Nanobody design against a Stackebrandtia OB-fold protein

The target is a tRNA/helicase-type nucleic acid binding OB-fold from Stackebrandtia: MPEHNRRRWAEILRRLTASEEDLYADQVRAESAKSGCRSCDSLERGVVAKVSGRITTVTFTPVATMPVLEAELYDGTSTVVLAWLGRRRIVGIEPGRRLIAAGRVAIRDEDRRVIYNPWYEIADTGG

The starting nanobody is: EVQLVESGGGLVQAGGSLRLSCVASGITISDHQMAWYRQPPGNERDWVATILEDLTNYADSVKGRFTVSRDNAKNTLYLQMNSLEPEDTATYYCWDQDNEIWGQGTLVTVSS

Co-folded model of the target and the binder:
């Protein structure tokens, strides 16, 4: 039996049995693996880290003197929140966009990884 | 006590340049994440630029015209502002994210 046909059958079966969430996570992880970037699930309070991933949600919180724009960045392992103080909208920061960001990691509400006012660069627009 | 003091603001004609300084005392800022913000009269405080180590990022409205930098020997953060426009008129604030401290601000007025 040709090895090529057996490999194709195994791939088909894998697709039929893998969860949609697992397949998406694998895809995003592969896209997000970049030299010098840390995985979101490895981020610790106080470290300066660079992360790469896809924006899943963007929310805006009006505060009387300084609005907050937040984006959740997912890299296939976990999520980090990017929070821009004093911003209402940032061109290119929208759901589905690939992004590289860097900053000092904070922990909000005891369990949420956040980077405030991150350096960022909108990654390849090949989507 | 930890303090940030901005200076270098003033009145300048459109197309002109200014260099703002933010001198830190009571802390060393060389490895801190620092930012410049501005507050136009009667408006919210808006982000302008961020610096972290060698990484810099700018608001679209100032990109290519403003440059953030620091001088570690002087414990000072700078904002070089070129090709100024009337829309750049604001009080400019230095922000130390690591200590969550604002400076008192320096006023920049750009006349047409």
């Amino acid at each position: 039996m040709p090895e090529h046909n057996r490999r194709r059958w195994a791939e088909i079966l894998r697709r039929l049995t893998a969860s949609e969430e697992d397949l998406y996570a694998d895809q995003v992880r592969a896209e997000s693996a970049k030299s010098g970037c840390r995985s979101c699930d490895s981020l610790e309070r106080g470290v300066v880290a660079k992360v790469s991933g896809r924006i899943t949600t963007v929310t805006f919180t009006p505060v009387a003197t300084m609005p907050v724009l937040e984006a959740e960045l997912y890299d296939g392992t976990s999520t980090v929140v990017l929070a821009w103080l004093g911003r209402r909208r940032i061109v290119g920061i929208e759901p589905g966009r690939r992004l590289i960001a860097a900053g000092r990691v904070a922990i909000r509400d005891e369990d949420r990884r956040v980077i405030y006012n991150p350096w960022y660069e909108i990654a390849d627009t090949g989507g | 006590e930890v303090q940030l003091v901005e200076s270098g603001g003033g009145l300048v004609q459109a197309g002109g340049s200014l260099r703002l300084s933010c001198v830190a005392s009571g802390i060393t800022i060389s490895d801190h994440q620092m930012a410049w913000y501005r507050q136009p009269p009667g408006n919210e405080r808006d982000w302008v630029a961020t610096i972290l180590e060698d990484l810099t990022n700018y608001a679209d409205s100032v990109k290519g015209r403003f440059t953030v930098s620091r001088d570690n020997a002087k414990n000072t953060l700078y904002l070089q502002m070129n090709s100024l426009e009337p829309e750049d008129t604001a009080t400019y604030y230095c922000w130390d994210q690591d200590n969550e401290i604002w400076g008192q601000g320096t006023l920049v007025t750009v006349s047409s």

All structures and outcomes here are computed predictions, and none has been measured. Residues are numbered sequentially along each chain, not by an antibody scheme.

The site spans several strands and their adjoining loops. At the start, the binder's CDR2 lies against target V48, G103 and W119, while CDR1 and CDR3 meet target R104 and Y116. The framework reaches target M66, L85, R87 and R88. Each step modifies the reference, meaning the best design so far, and is compared with it.

Step 1, D31N+L52I, is predicted to be tolerated, with no clear change. In CDR1, N31 keeps the hydrogen bond to target R104, which uses the binder's backbone and so needs no acidic side chain. In CDR2, I52 still rests on target V48 and G103, though no longer on A102. Similar hydrophobic bulk may be enough here. The starting design remains the reference.

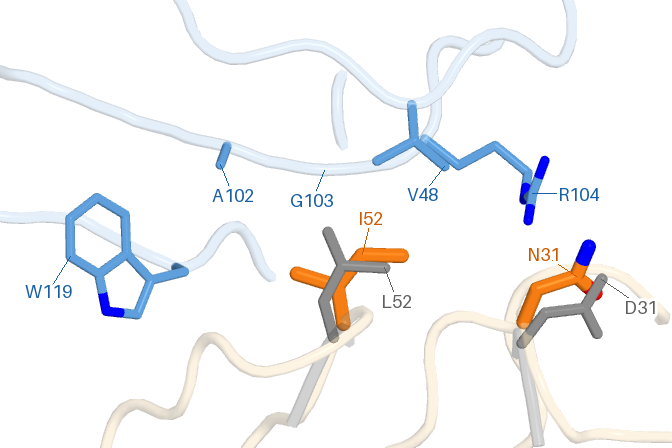
L52I and D31N near target V48, G103 and R104, with old side chains gray, new ones orange and target residues blue. Dashes in these pictures mark polar contacts in a single prediction; the text goes by what most predictions agree on, which may be fewer bonds.

Step 2, E53G+L55G, is predicted to be damaging. In the reference, these CDR2 residues graze target V48 and lean on target W119, respectively. The variant cannot be placed reliably on the target. Glycine removes both side chains and may loosen the loop.

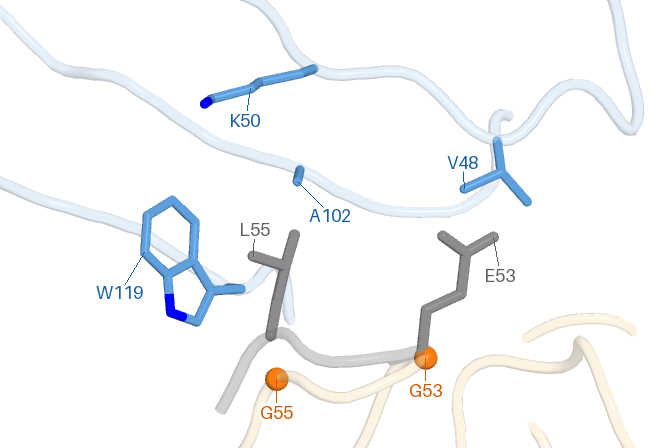
L55G and E53G with target V48, K50, A102 and W119.

Step 3 makes N57D+D98I, which is predicted to be strongly advantageous. In CDR3, I98 gives up the salt bridge to target R104 but still packs against it, perhaps suiting the arginine's aliphatic stem. In CDR2, D57 keeps target W119 and loses Y120. Binder Q33, Y37 and Q97 lose hydrogen bonds to the target backbone, while framework Q39, E44 and R45 engage target T65. Neither replacement can be credited alone, and both enter the reference.

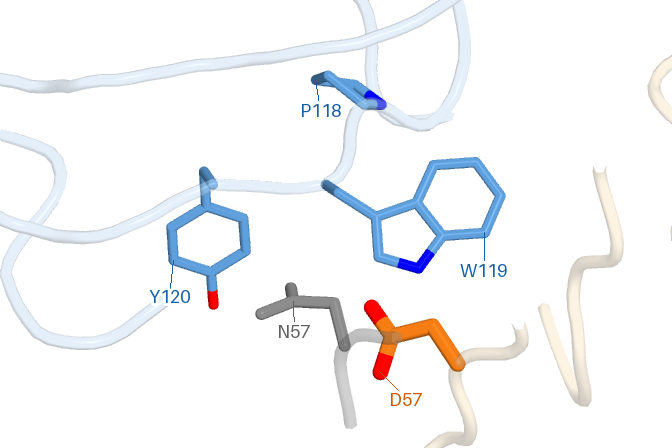
N57D beside target P118, W119 and Y120.

In step 4, I51V+I98T is predicted to be severely damaging. CDR2 position 51 only brushes target W119 with either side chain. The smaller, polar T98 hardly reaches target R104, and binder Q39 loses its hydrogen bond to target T65. Reduced packing may outweigh the new contacts made by binder Q33 and Y37.

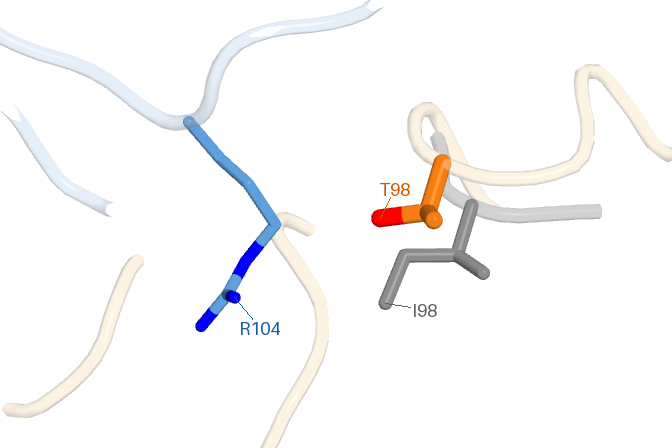
I98T beside target R104.

Step 5, D31E+Q33F in CDR1, is predicted to be severely damaging, and no dependable bound structure emerges. In the reference, D31 hydrogen-bonds to target R104 and Q33 to the backbone of target Y116. Phenylalanine cannot reproduce a glutamine side chain's hydrogen bonds, which is one plausible cause.

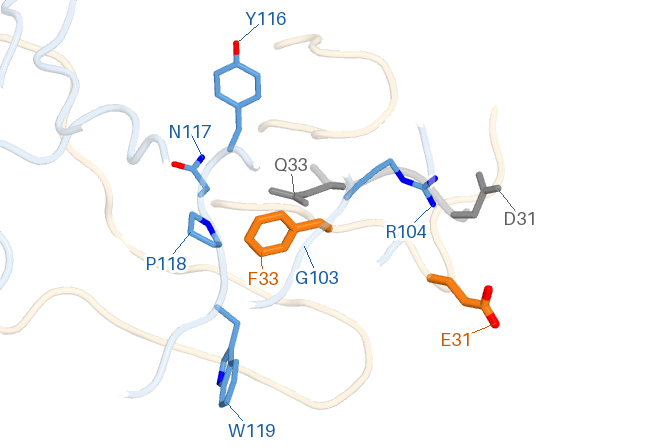
Q33F and D31E near target R104, Y116 and N117.

Step 6 introduces D31Y+I51L, predicted to be highly damaging. Y31 retains the backbone hydrogen bond to target R104, and L51 loses only a marginal touch on target W119. These small contact changes do not explain the result.

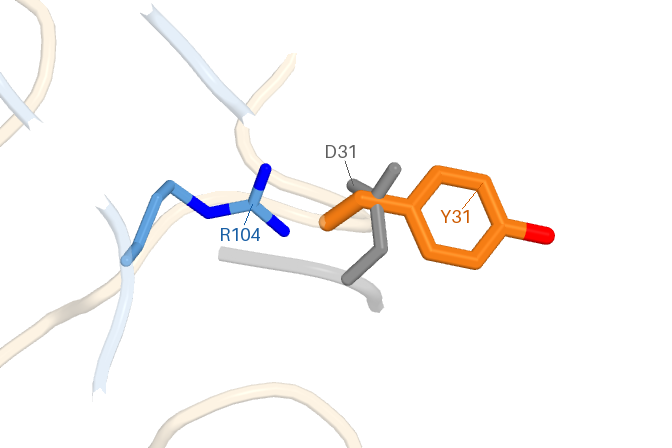
D31Y next to target R104.

In step 7, H32S+Q97D is predicted to be advantageous. CDR3 position 97 trades packing on target Y116 for a salt bridge with target R104, giving that arginine an acidic partner again, which may explain the gain. In CDR1, S32 lightly touches the same arginine, where histidine had no lasting contact. Binder Q33 gains a hydrogen bond to target N117, while binder D31 loses its bond to target R104. Both replacements are carried forward.

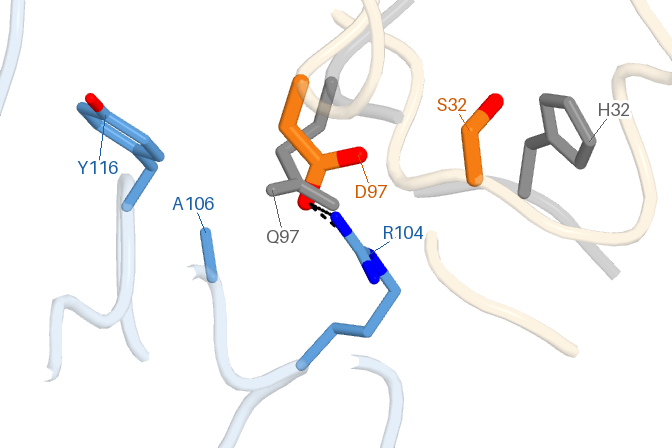
Q97D and H32S with target R104, A106 and Y116.

Step 8, I29L+N99Y, is predicted to be advantageous. Neither position 29 in CDR1 nor 99 in CDR3 holds a steady target contact before or after. However, binder Y37 now packs against target G86, and binder E100 against target Y116. The effect may be indirect, through loop shape. This variant becomes the reference.

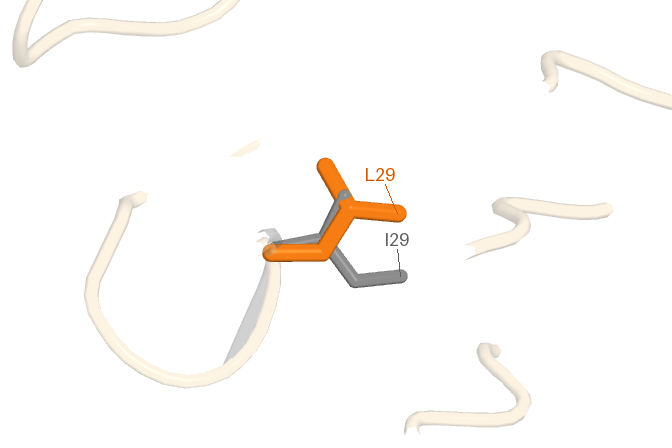
I29L, with no target residue near enough to draw.

For step 9, E53I+D97Y is predicted to be severely damaging. No reliable complex is obtained, so the new contacts are unknown. E53 only skims target V48 in the reference, whereas D97 forms the salt bridge to target R104. Exchanging that charge for a bulky ring is a likely contributor.

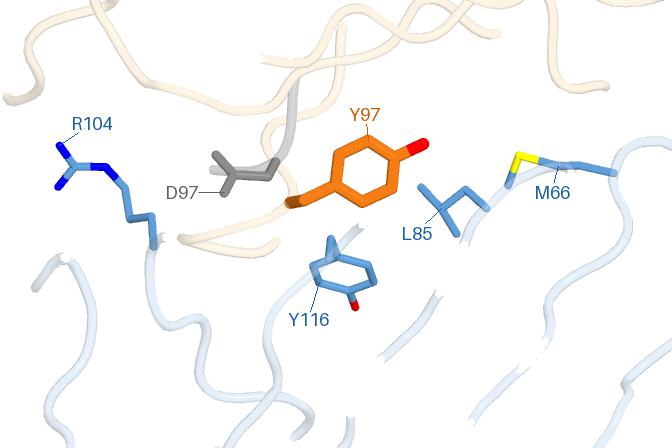
D97Y among target M66, L85, R104 and Y116.

Step 10, L52Q+D57E, is predicted to be damaging. In the reference, L52 nestles among target V48, G103, R104 and W119, and D57 lies against the same tryptophan. Neither new side chain holds a contact, and binder T50 and L55 also leave target W119. Polar glutamine probably suits this largely nonpolar patch poorly.

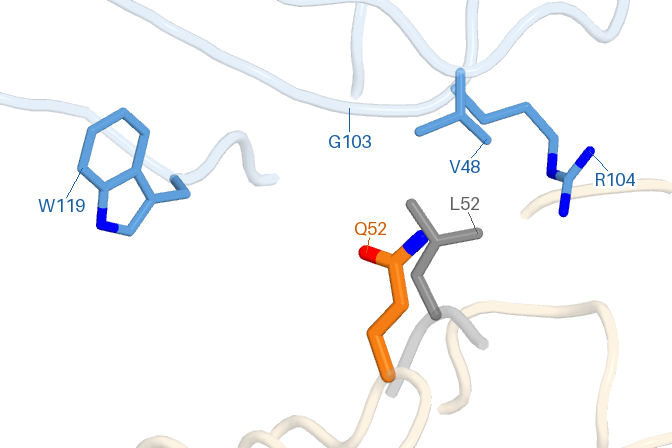
L52Q with target V48, G103, R104 and W119.

Step 11 makes E53Y+T56R in CDR2 and is predicted to be highly damaging. Y53 packs on target V48 more fully than glutamate does, but R56 loses the backbone hydrogen bond to target W119. Binder L52 also comes away from target V48 and G103, suggesting that the larger side chains displace the loop.

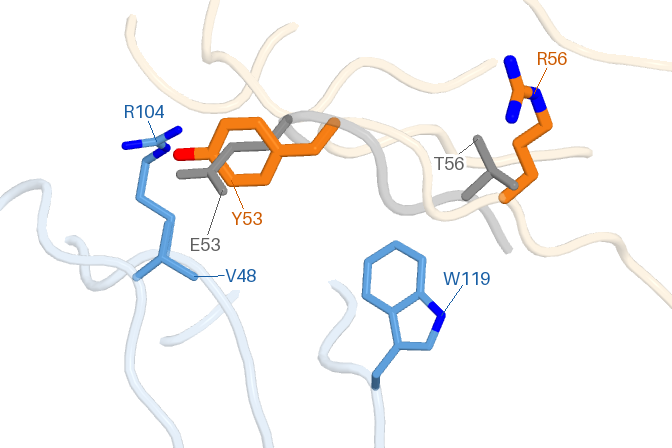
E53Y and T56R near target V48, R104 and W119.

In step 12, I51L+D57Q is predicted to be severely damaging. Q57 stays against target W119, but L51 and its neighbor T50 lose touch with that ring. Framework contacts with target T65 and G86 also thin out. Since step 6 shares I51L, isoleucine may help support CDR2, although neither step isolates it.

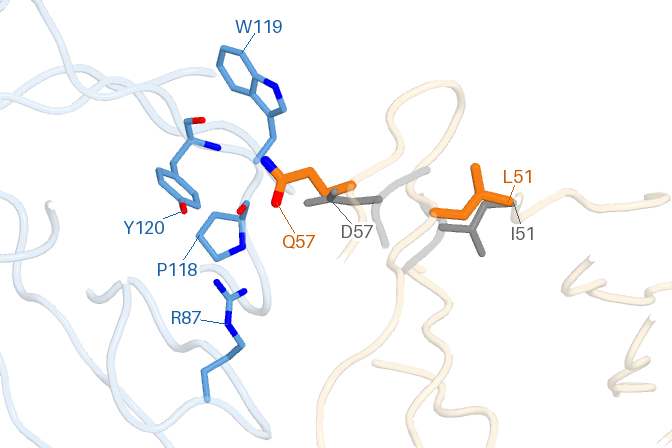
D57Q and I51L with target R87, P118, W119 and Y120.

Step 13, Q33L+L52E, is predicted to be highly damaging and leaves the binder's placement uncertain. Leucine lacks the amide with which Q33 bonds to target N117 and the Y116 backbone. Glutamate brings a charge to the patch around target V48 and W119 that L52 covers. Either could be responsible.

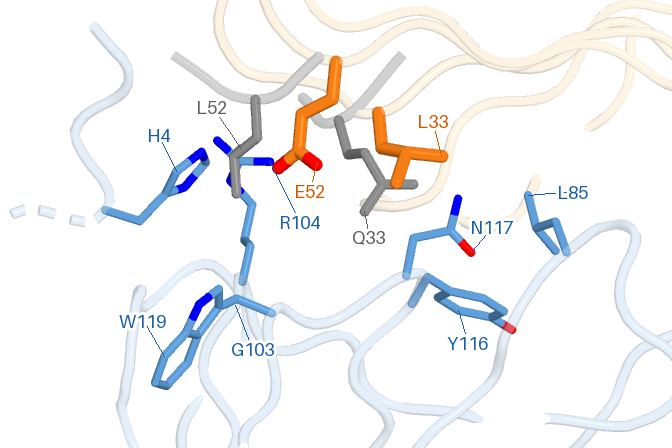
L52E and Q33L near target G103, R104, Y116, N117 and W119.

In step 14, L52V+I98Q is predicted to be severely damaging. The shorter V52 reaches only target G103, and Q98 scarcely meets target R104. Binder Q33 and Y37 gain hydrogen bonds to the target backbone, while binder Q39 loses its bond to target T65. Poorer hydrophobic packing is a plausible cause.

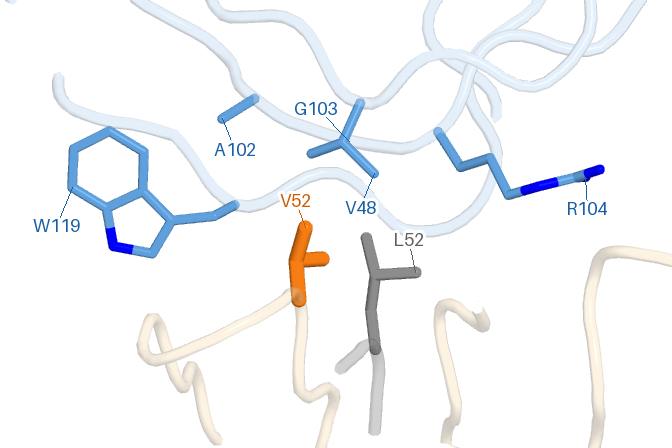
L52V with target V48, G103, R104 and W119.

Step 15 pairs L52Q+I98P, predicted to be highly damaging. Q52 again makes no stable contact, and binder T50 comes off target W119. P98 still lies against target R104, so that contact alone does not sustain the design. Proline may also distort CDR3.

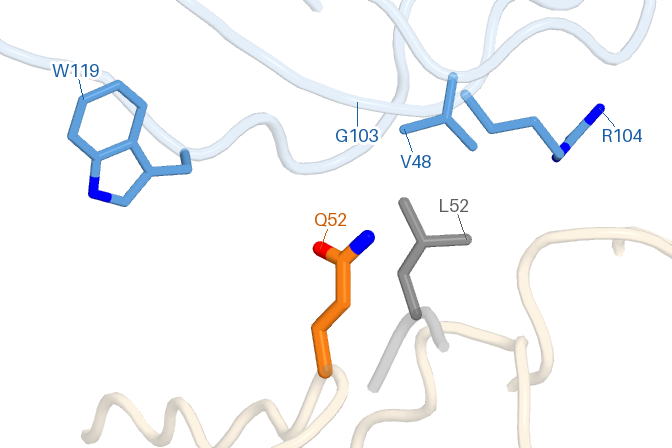
L52Q beside target V48, G103, R104 and W119.

Step 16, S32Y+L55F, is predicted to be damaging. Position 32 has no persistent target contact in either design. F55 loses leucine's packing on target W119, and binder T50, L52 and D57 lose theirs too. The larger ring may not fit among the side chains clustered there.

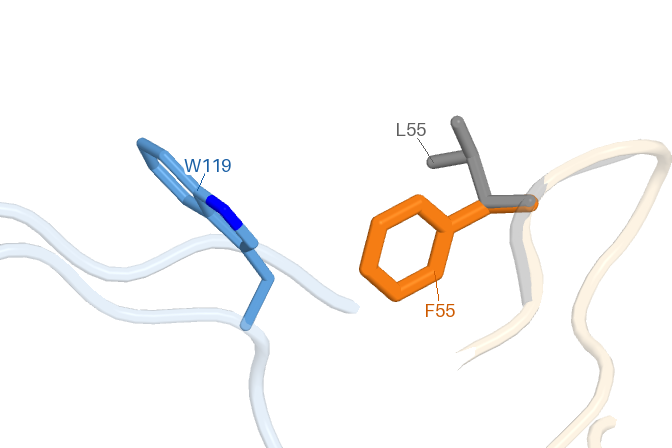
L55F next to target W119.

The best design overall is the reference from step 8, I29L+H32S+N57D+Q97D+D98I+N99Y. Together these replacements are predicted to be strongly advantageous over the start, and the interface is modelled with confidence.

Its sequence is: EVQLVESGGGLVQAGGSLRLSCVASGITLSDSQMAWYRQPPGNERDWVATILEDLTDYADSVKGRFTVSRDNAKNTLYLQMNSLEPEDTATYYCWDDIYEIWGQGTLVTVSS

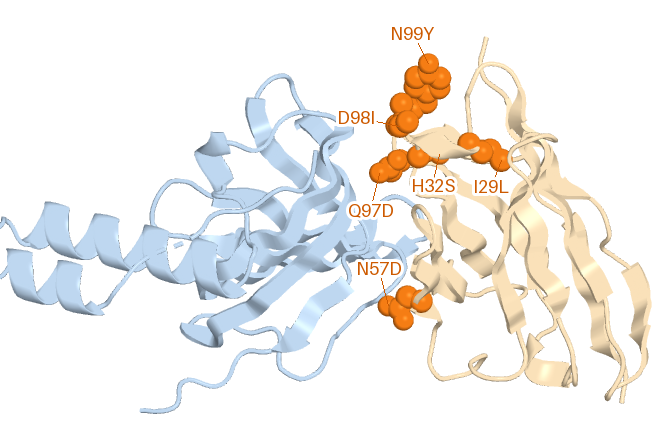
The whole final complex, with the target pale blue, the binder pale orange and side chains that differ from the start as orange spheres.

Against this target, the predictions favor a CDR2 that fits closely around target W119, using binder T50, L52, L55 and D57 and a backbone hydrogen bond from T56. Position 52 also covers target V48 and G103 and appears to need a leucine-sized aliphatic side chain. At target R104, they favor an acid at binder position 97 beside a hydrophobic isoleucine at 98. Binder Q33 supplies an amide for target N117 and the Y116 backbone, while binder W95 and E100 pack against that tyrosine. Framework Y37, Q39, E44, R45, W47 and W102 extend the interface over target T65 to P67 and L85 to R88, though no step varies them.

The predictions disfavor designs with a polar, charged or smaller residue at binder position 52, glycine or phenylalanine at 55, or a hydrophobic residue at 33. The same holds for designs that replace I51, T56, D97 or I98. Because every replacement comes paired with another, these preferences for single positions remain inferences.